A glutamate sat at the heart of the site on Immunity protein 50, from Bacillales, with an acidic helix to one side and a row of hydrophobic strand residues to the other. The binder was a nanobody, numbered here sequentially along its chain. All structures and binding outcomes came from calculation, not from experiment.

The target sequence was: MEENLKDMDFGYFIGQVVTGVNTDEHAPLVIQFEKGSLIVECPWRLCRNNEIILGETDCISAPDKFTYKEIYKIIGKKKIVGIDNFMGRFFVITFEDQIIFELFHASSYFEGWNLIGDNGFGLFTIPGGEYA

The nanobody started as: EVQLVESGGGTVQPGGSLRLSCEVSGTSFIIYAAGWDRQAPGKQRELVATIRSRRPPKYADSVKGRFAISRDKDKNTVYLEMNNLKPEDTAVYYCDVWVILRDTARFVKSWGQGTQVTVSS

Predicted starting complex, target first:
């Protein structure tokens, strides 16, 4: 019975808006939605109109210029219009206004990303790219 | 839920060293970030050190070069090595972690009960 993949319908999140992004950069990156959140500990980037407009590299390498506040300026109050999950290793949230958030789980030892919903939805990537 | 237990505190002379440990236990949890805070009597709690994946550790200016945070992912343990201790380092030291609790689908920050460090001349 293949309940796992087909029952992981992301429809619960479609139409929700981004309500917050944490500003404490000593914590993992957390994107808050109306009824859930996304926790990110893997490489990521934000694109608009097929152009990279902000990436994790910018925040790591130029932290005086790029902080998590810049993420909220881009995606705050934007609706989720699509979610695409490519075996947990490449994860894409499409927001309105042609903004795309791309996550790259890239570790055999460290965690990647986690999507949780207030209804009890939980999709957790683990080292090596599998789910729990 | 998770439980954090700090150990390794005590009394040392100025210039001495201590190694604090923070062991995290519980069911179905993942640690994403960890840190140490401290609170001296009559003072606000202040951040001492943090460590997370894919980032260099960060330190308060007052402890840079003297303290080192590390973690053992396999043992779910966070360490703070404190060298060249000064009387100003006297405080209760608290371990903190950001964790995913898979069983309840929650992402929370948790703290330990603290361990006393006293540097007396």
């Amino acid at each position: 019975m293949e309940e796992n993949l087909k029952d992981m319908d992301f429809g619960y999140f479609i139409g929700q808006v981004v309500t917050g992004v944490n500003t404490d950069e000593h914590a993992p990156l957390v994107i808050q939605f109306e009824k859930g959140s996304l926790i990110v500990e893997c490489p990521w980037r934000l694109c608009r109109n097929n152009e990279i407009i902000l990436g994790e590299t910018d925040c790591i390498s130029a932290p005086d210029k790029f902080t998590y506040k810049e993420i909220y300026k881009i995606i705050g109050k934007k609706k989720i219009v699509g979610i695409d999950n490519f075996m947990g290793r490449f994860f894409v949230i499409t927001f309105e206004d042609q903004i795309i958030f791309e996550l790259f789980h890239a570790s055999s030892y460290f965690e990647g990303w986690n999507l949780i919903g207030d209804n009890g939805f939980g999709l957790f990537t683990i080292p090596g790219g599998e789910y729990a | 839920e998770v439980q954090l237990v700090e150990s390794g505190g005590g009394t040392v002379q100025p210039g001495g060293s201590l190694r604090l440990s923070c062991e995290v236990s519980g069911t179905s949890f993942i640690i994403y970030a960890a840190g140490w805070d401290r609170q001296a009597p009559g003072k606000q709690r202040e951040l001492v050190a943090t460590i997370r994946s894919r980032r260099p550790p960060k330190y308060a200016d007052s402890v840079k070069g003297r303290f080192a945070i590390s973690r053992d992912k396999d043992k779910n343990t966070v360490y703070l090595e404190m060298n060249n201790l000064k009387p100003e380092d006297t405080a209760v030291y608290y371990c903190d972690v950001w964790v995913i609790l898979r069983d309840t689908a929650r992402f929370v920050k948790s703290w330990g009960q603290g361990t006393q460090v006293t540097v007396s001349s």

That glutamate, the target's E41, formed salt bridges with the binder's CDR2 residues R52 and R54, while R54 and R55 paired with target E56 on the helix. The binder's CDR3 lay against target I39, I116 and F124, and its Y32, in CDR1, touched the target's P28 loop. This starting nanobody was the first working design.

After R102->K, R106->H and F107->L, all in CDR3, predicted affinity fell sharply. No reliable pose emerged. R102 had rested on target F124 and A132, R106 had only grazed I116, and F107 had covered P28, V30 and I39. Lost hydrophobic contact may have contributed, but the three mutations could not be separated.

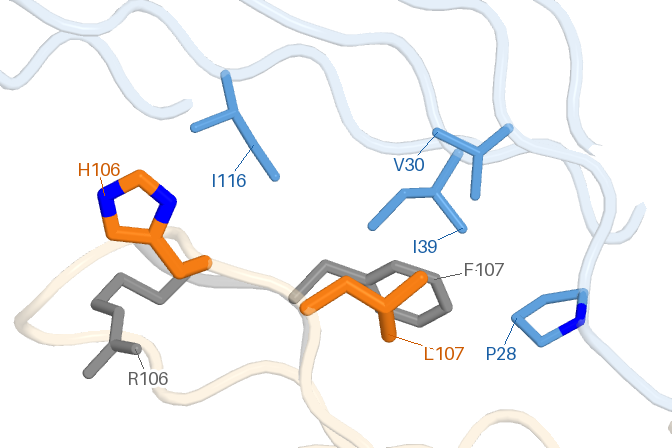
F107->L and R106->H near target P28, V30, I39 and I116, with old side chains gray, new ones orange and target residues blue. Only one of the repeated predictions is pictured each time, with dashes for its possible hydrogen bonds; some don't hold up in repeat predictions, and the text doesn't count them.

Against the working design, Y32->R with R102->H was computed to be far worse, and the complex could not be placed with confidence. Y32 had lain against target P28, E41, E111 and N114, hydrogen-bonding to the last. Arginine might seem suited to those glutamates, but it lacks the ring that had packed between them.

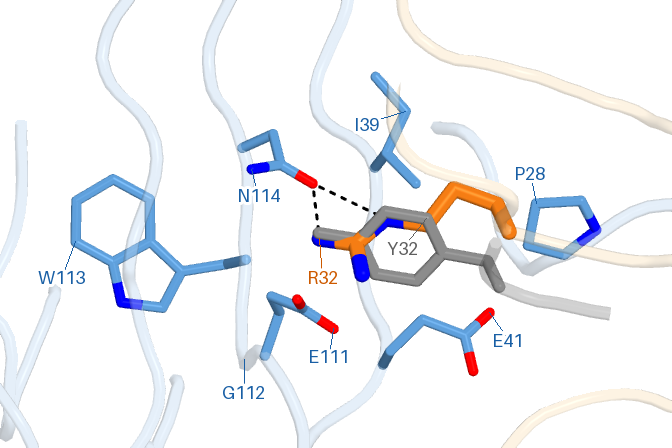
Y32->R beside target P28, I39, E41, E111 and N114.

The model said Y32->W with R52->G left binding about as strong as before, though in a different pose. W32 lay against target H26, A27 and P28. Glycine gave up R52's salt bridge to target E41 and its hydrogen bonds to Y68 and the backbone of E25 and A27. Since the binder had moved, this said little about R52's value in the original pose. Neither mutation was kept.

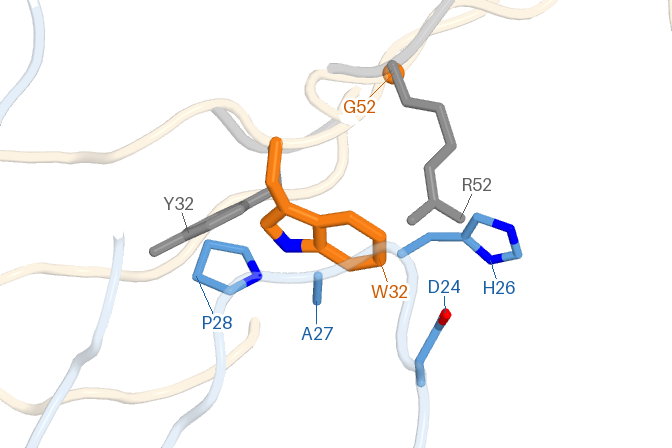
Y32->W and R52->G near target D24, H26, A27 and P28, with the old binder laid onto the new pose.

With R55->F and F107->Y applied, the interface was expected to weaken. F55 still touched target I60 but could not form the salt bridge to E56. Y107 retained target V30 and lost P28 and I39, perhaps because its hydroxyl suited that greasy patch poorly. A new hydrogen bond from binder S53 to target E41 evidently did not compensate.

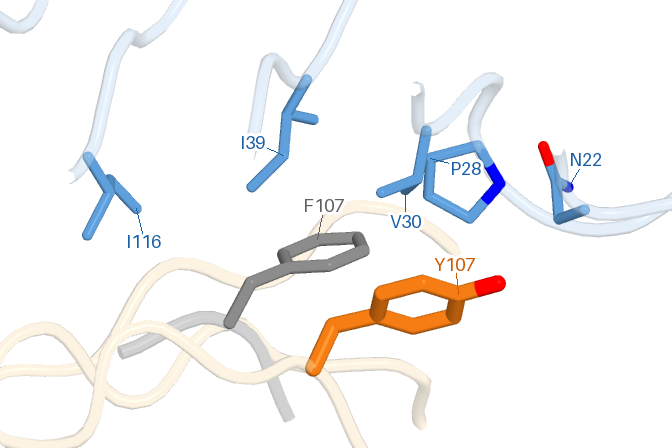
F107->Y among target P28, V30, I39 and I116.

Predicted affinity after R52->N, R54->N and A105->Y was greatly reduced, with no credible pose. The short, neutral asparagines could not reproduce the arginines' salt bridges to target E41 and, for R54, E56. Tyrosine meanwhile put a large ring where a methyl group had met target I116. Lost charge and crowding were both plausible causes.

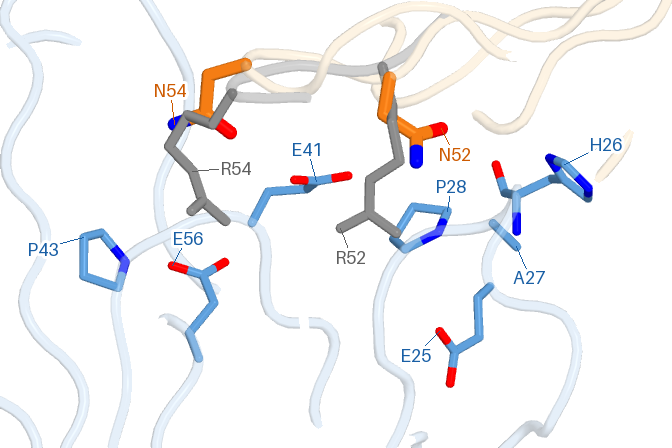
R54->N and R52->N, laid onto the earlier pose, near target E25, H26, A27, E41 and E56.

The variant carrying W98->E, I100->W and R102->A ranked far below the working design, and its position on the target was unresolved. W98 had covered target A27 and P28, a poor setting for a carboxylate. I100 had fitted among target I39, N114 and F124, where tryptophan may have been too large, and alanine shortened the reach toward F124.

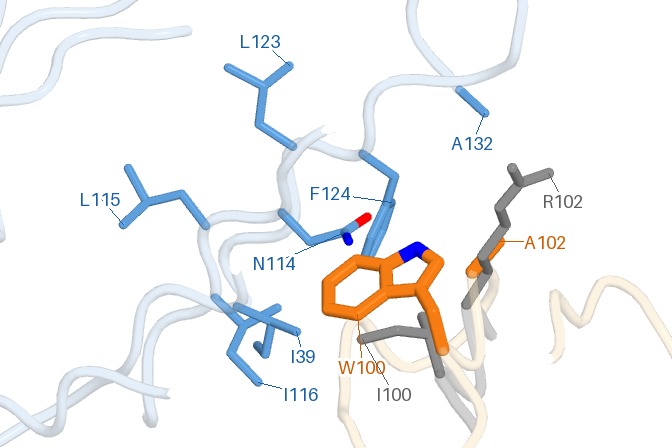
I100->W and R102->A, laid onto the earlier pose, near target I39, N114, I116, F124 and A132.

According to the model, R54->L, W98->I and R102->W weakened the interface severely. Again there was no dependable pose. Leucine could supply neither R54's salt bridges nor its side-chain hydrogen bonding, and isoleucine offered the target's P28 loop much less surface than W98 had.

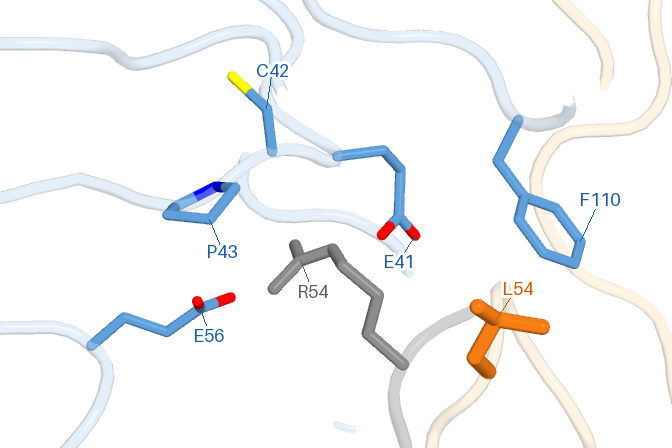
R54->L, laid onto the earlier pose, beside target E41, C42, P43, E56 and F110.

Once Y32->F, R52->K and R102->P were introduced, binding was expected to be much weaker, and no convincing complex formed. Lysine kept the charge at 52 but lacks the guanidinium that can bridge several target acceptors. Proline may have distorted CDR3, while phenylalanine removed only a hydroxyl.

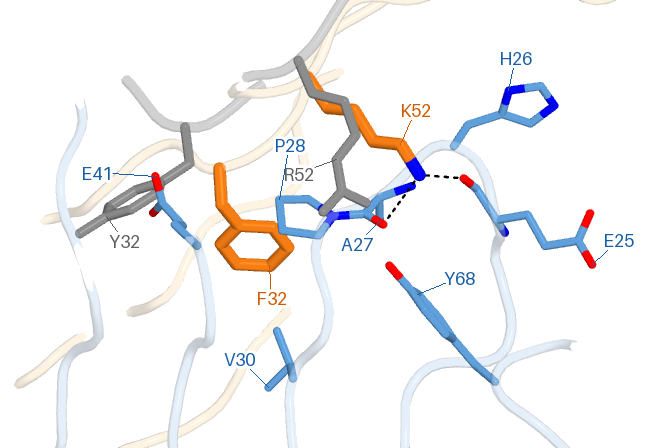
R52->K and Y32->F near target E25, A27, P28, E41 and Y68.

With Y32->F and I100->L, predicted affinity improved. F32 lost its contact with target N114, hydrogen bond included, but kept P28, E41 and E111 and picked up I39. L100 let go of target I39 while staying on N114 and F124. The two seemed to have shared out the hydrophobic surface more favorably, and the hydroxyl looked dispensable. This became the working design.

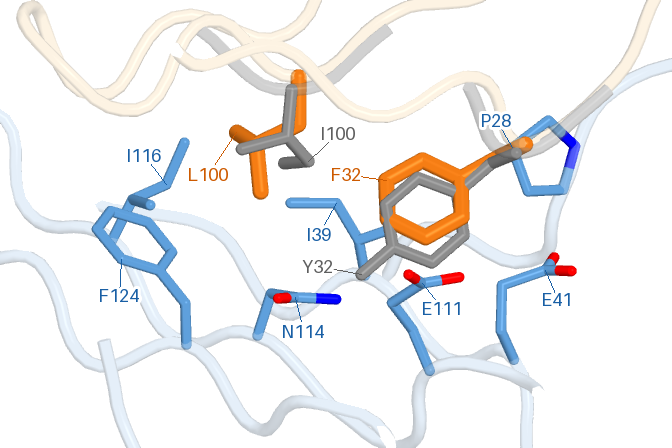
Y32->F and I100->L among target P28, I39, E41, E111, N114 and F124.

Relative to that design, T50->Y with R54->W in CDR2 was computed to be worse. Y50 lay against target E25 and H26 but lost threonine's hydrogen bond to H26. W54 kept a hydrogen bond to the target's E41 backbone and spread over P43, E56, I60 and F110, giving up the E56 salt bridge. Binder D74 also lost target Y109. Here the added packing apparently did not repay the polar losses.

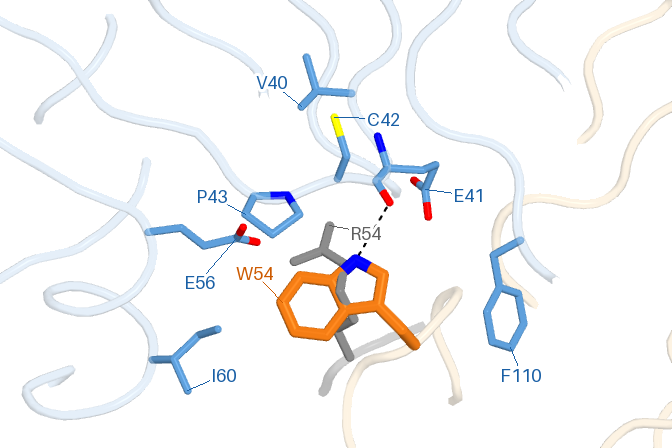
R54->W among target E41, C42, P43, E56, I60 and F110.

The model had T50->Y, R54->W and R102->L together weakening the interface drastically, leaving no trustworthy pose. Only L102 distinguished this from the previous variant, so replacing the arginine that lay on target F124 and A132 appeared costly in this background. The contacts did not show why.

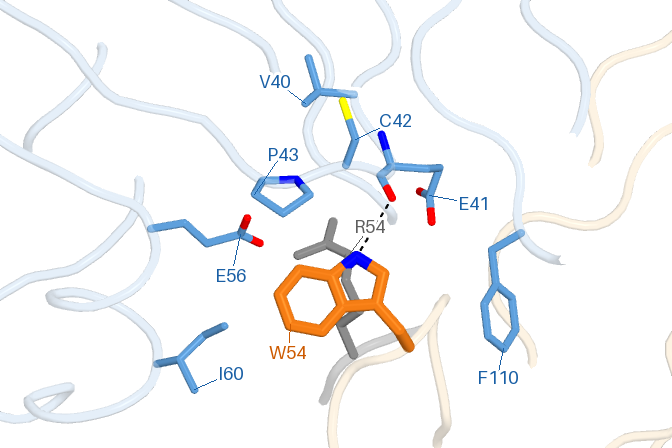
R54->W near target V40, E41, P43, E56 and F110.

When A33->L, L100->E and R102->F were applied, binding was expected to deteriorate badly, and the pose became uncertain. A33 had only brushed target H26 and P28, though there may have been little room for leucine. Glutamate at 100 would have brought a charge against target F124, on an already acidic protein.

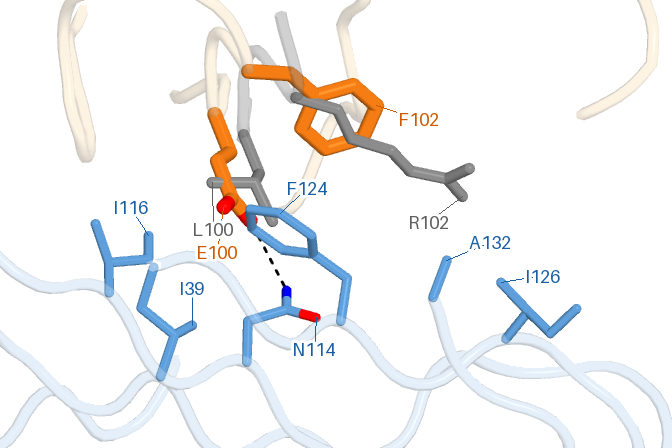
L100->E and R102->F near target I39, N114, I116, F124 and A132.

Predicted affinity after I30->K, T50->Y and R52->Y dropped steeply, without a well-defined complex. I30 had touched target E111, T50 had bonded to H26, and R52 to the backbone of A27. Two new rings may have crowded that target loop, and any attraction between lysine and E111 was not enough.

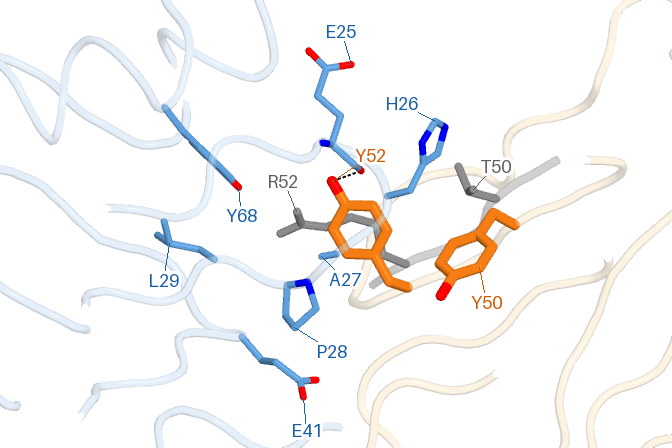
R52->Y and T50->Y near target E25, H26, A27, P28 and Y68.

Compared with the working design, I31->M, T50->Y and R102->L came out better in the calculation. M31 just reached target E111, where isoleucine had made no steady contact. Y50 leaned on target H26, L102 kept F124 without A132, and binder S53 gained contact with F110 and a hydrogen bond to E111. These modest shifts did not clearly explain the gain, but Y50 and L102 were evidently acceptable in this company. All three were carried forward.

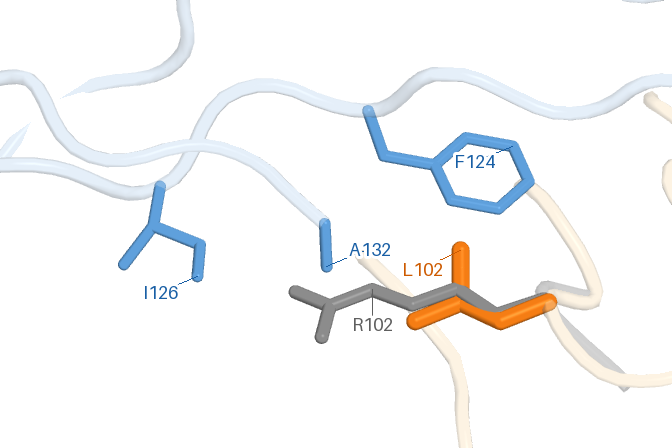
R102->L beside target F124, I126 and A132.

The model indicated that I30->L, R54->W and A105->S greatly weakened the interface. L30 met target E111, and W54 again traded the E56 salt bridge for broad packing. A105 had sat against target I116, whereas serine only skimmed I116, G120, F121 and F124. Binder F32 also lost target I39, and R52 lost its salt bridge to E41.

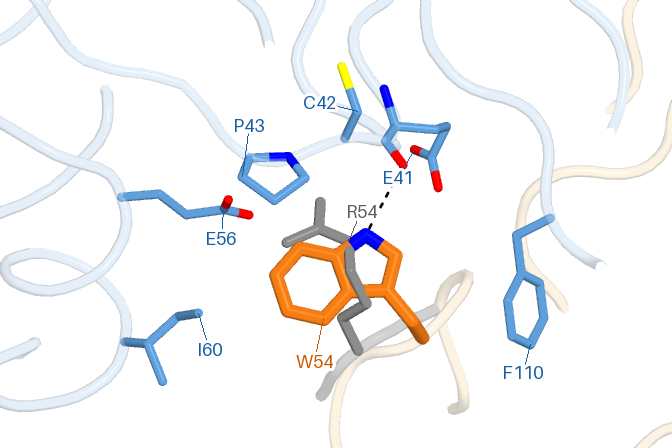
R54->W against target E41, P43, E56, I60 and F110.

With just I30->L and A105->S, binding was still expected to be far weaker, now with no reliable pose. W54 was therefore not needed for the loss. Since I30 had hardly touched the target, suspicion fell on the serine hydroxyl facing hydrophobic target I116.

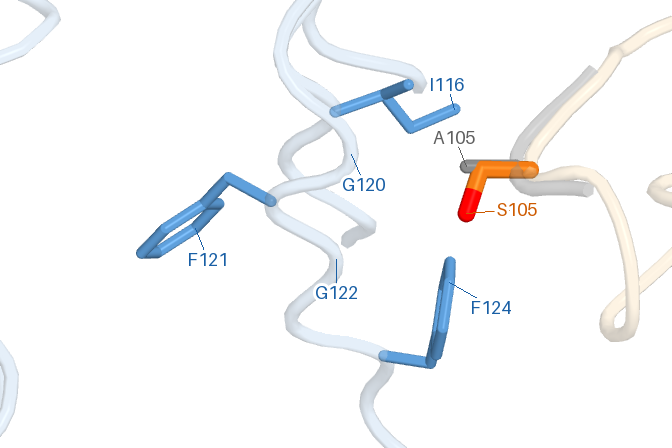
A105->S near target I116, G120, F121 and F124.

After I30->L, R54->W and F107->L, predicted affinity rose. L30 made only glancing contacts, and L107 kept target P28 and I39 while releasing V30. W54 bonded to the target's E41 backbone and covered P43, E56, I60 and F110. This time binder R52 switched its salt bridge from target E41 to E56, and R55 gained a hydrogen bond to the E41 backbone, perhaps making up for the missing arginine. Tolerance of L30 here strengthened the case against S105. All three mutations were kept.

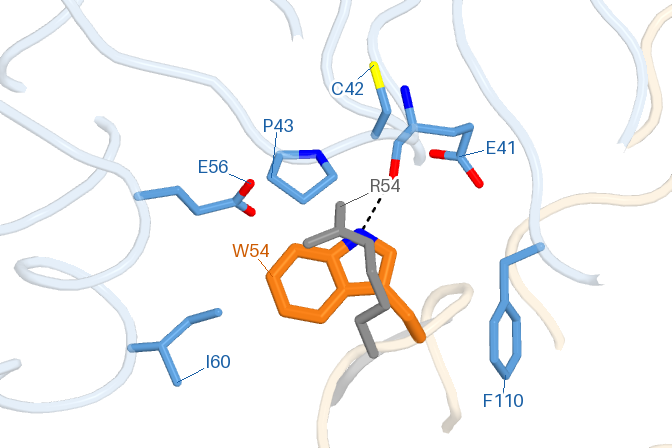
R54->W with target E41, C42, P43, E56, I60 and F110.

That variant was the best overall, predicted to bind far better than the start and with a confidently modelled interface. It carried I30->L, I31->M, Y32->F, T50->Y, R54->W, I100->L, R102->L and F107->L.

Its sequence was: EVQLVESGGGTVQPGGSLRLSCEVSGTSFLMFAAGWDRQAPGKQRELVAYIRSWRPPKYADSVKGRFAISRDKDKNTVYLEMNNLKPEDTAVYYCDVWVLLLDTARLVKSWGQGTQVTVSS

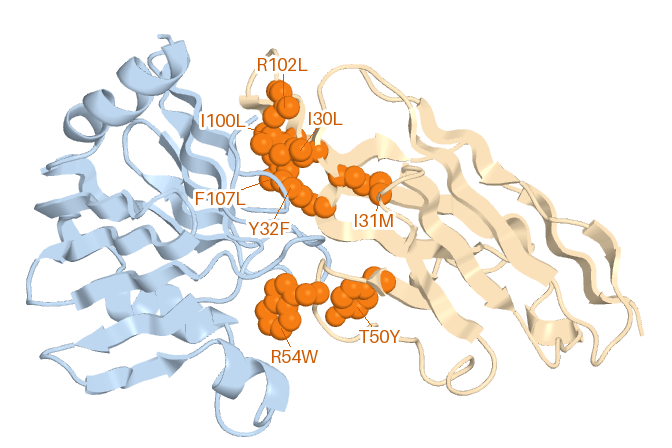
The final complex, target pale blue and binder pale orange, with side chains that differ from the start as orange spheres.

The predictions favored a binder that met this target's hydrophobic surface with nonpolar side chains and its glutamates with basic ones. On the hydrophobic side, that meant F32 and L107 against target P28 and I39, leucines at 100 and 102 on F124, and a small A105 on I116. Binder W98 and Y50 covered the target's H26 loop. On the acidic side, binder R52 and R55 paired with target E56, while framework R71 and K73 paired with E111. Tryptophan at 54 was favored only in the variant where R52 took over its predecessor's salt bridge to E56.

The predictions disfavored variants with glutamate at 98 or 100, serine or tyrosine at 105, tyrosine at 107, or replacements for the arginines at 52 and 55, apart from one that bound in a different pose. Because mutations always came in groups, these preferences remained inferences, and context mattered: Y50, W54 and L102 fared very poorly together in one background, yet all three belonged to the design with the best predicted binding.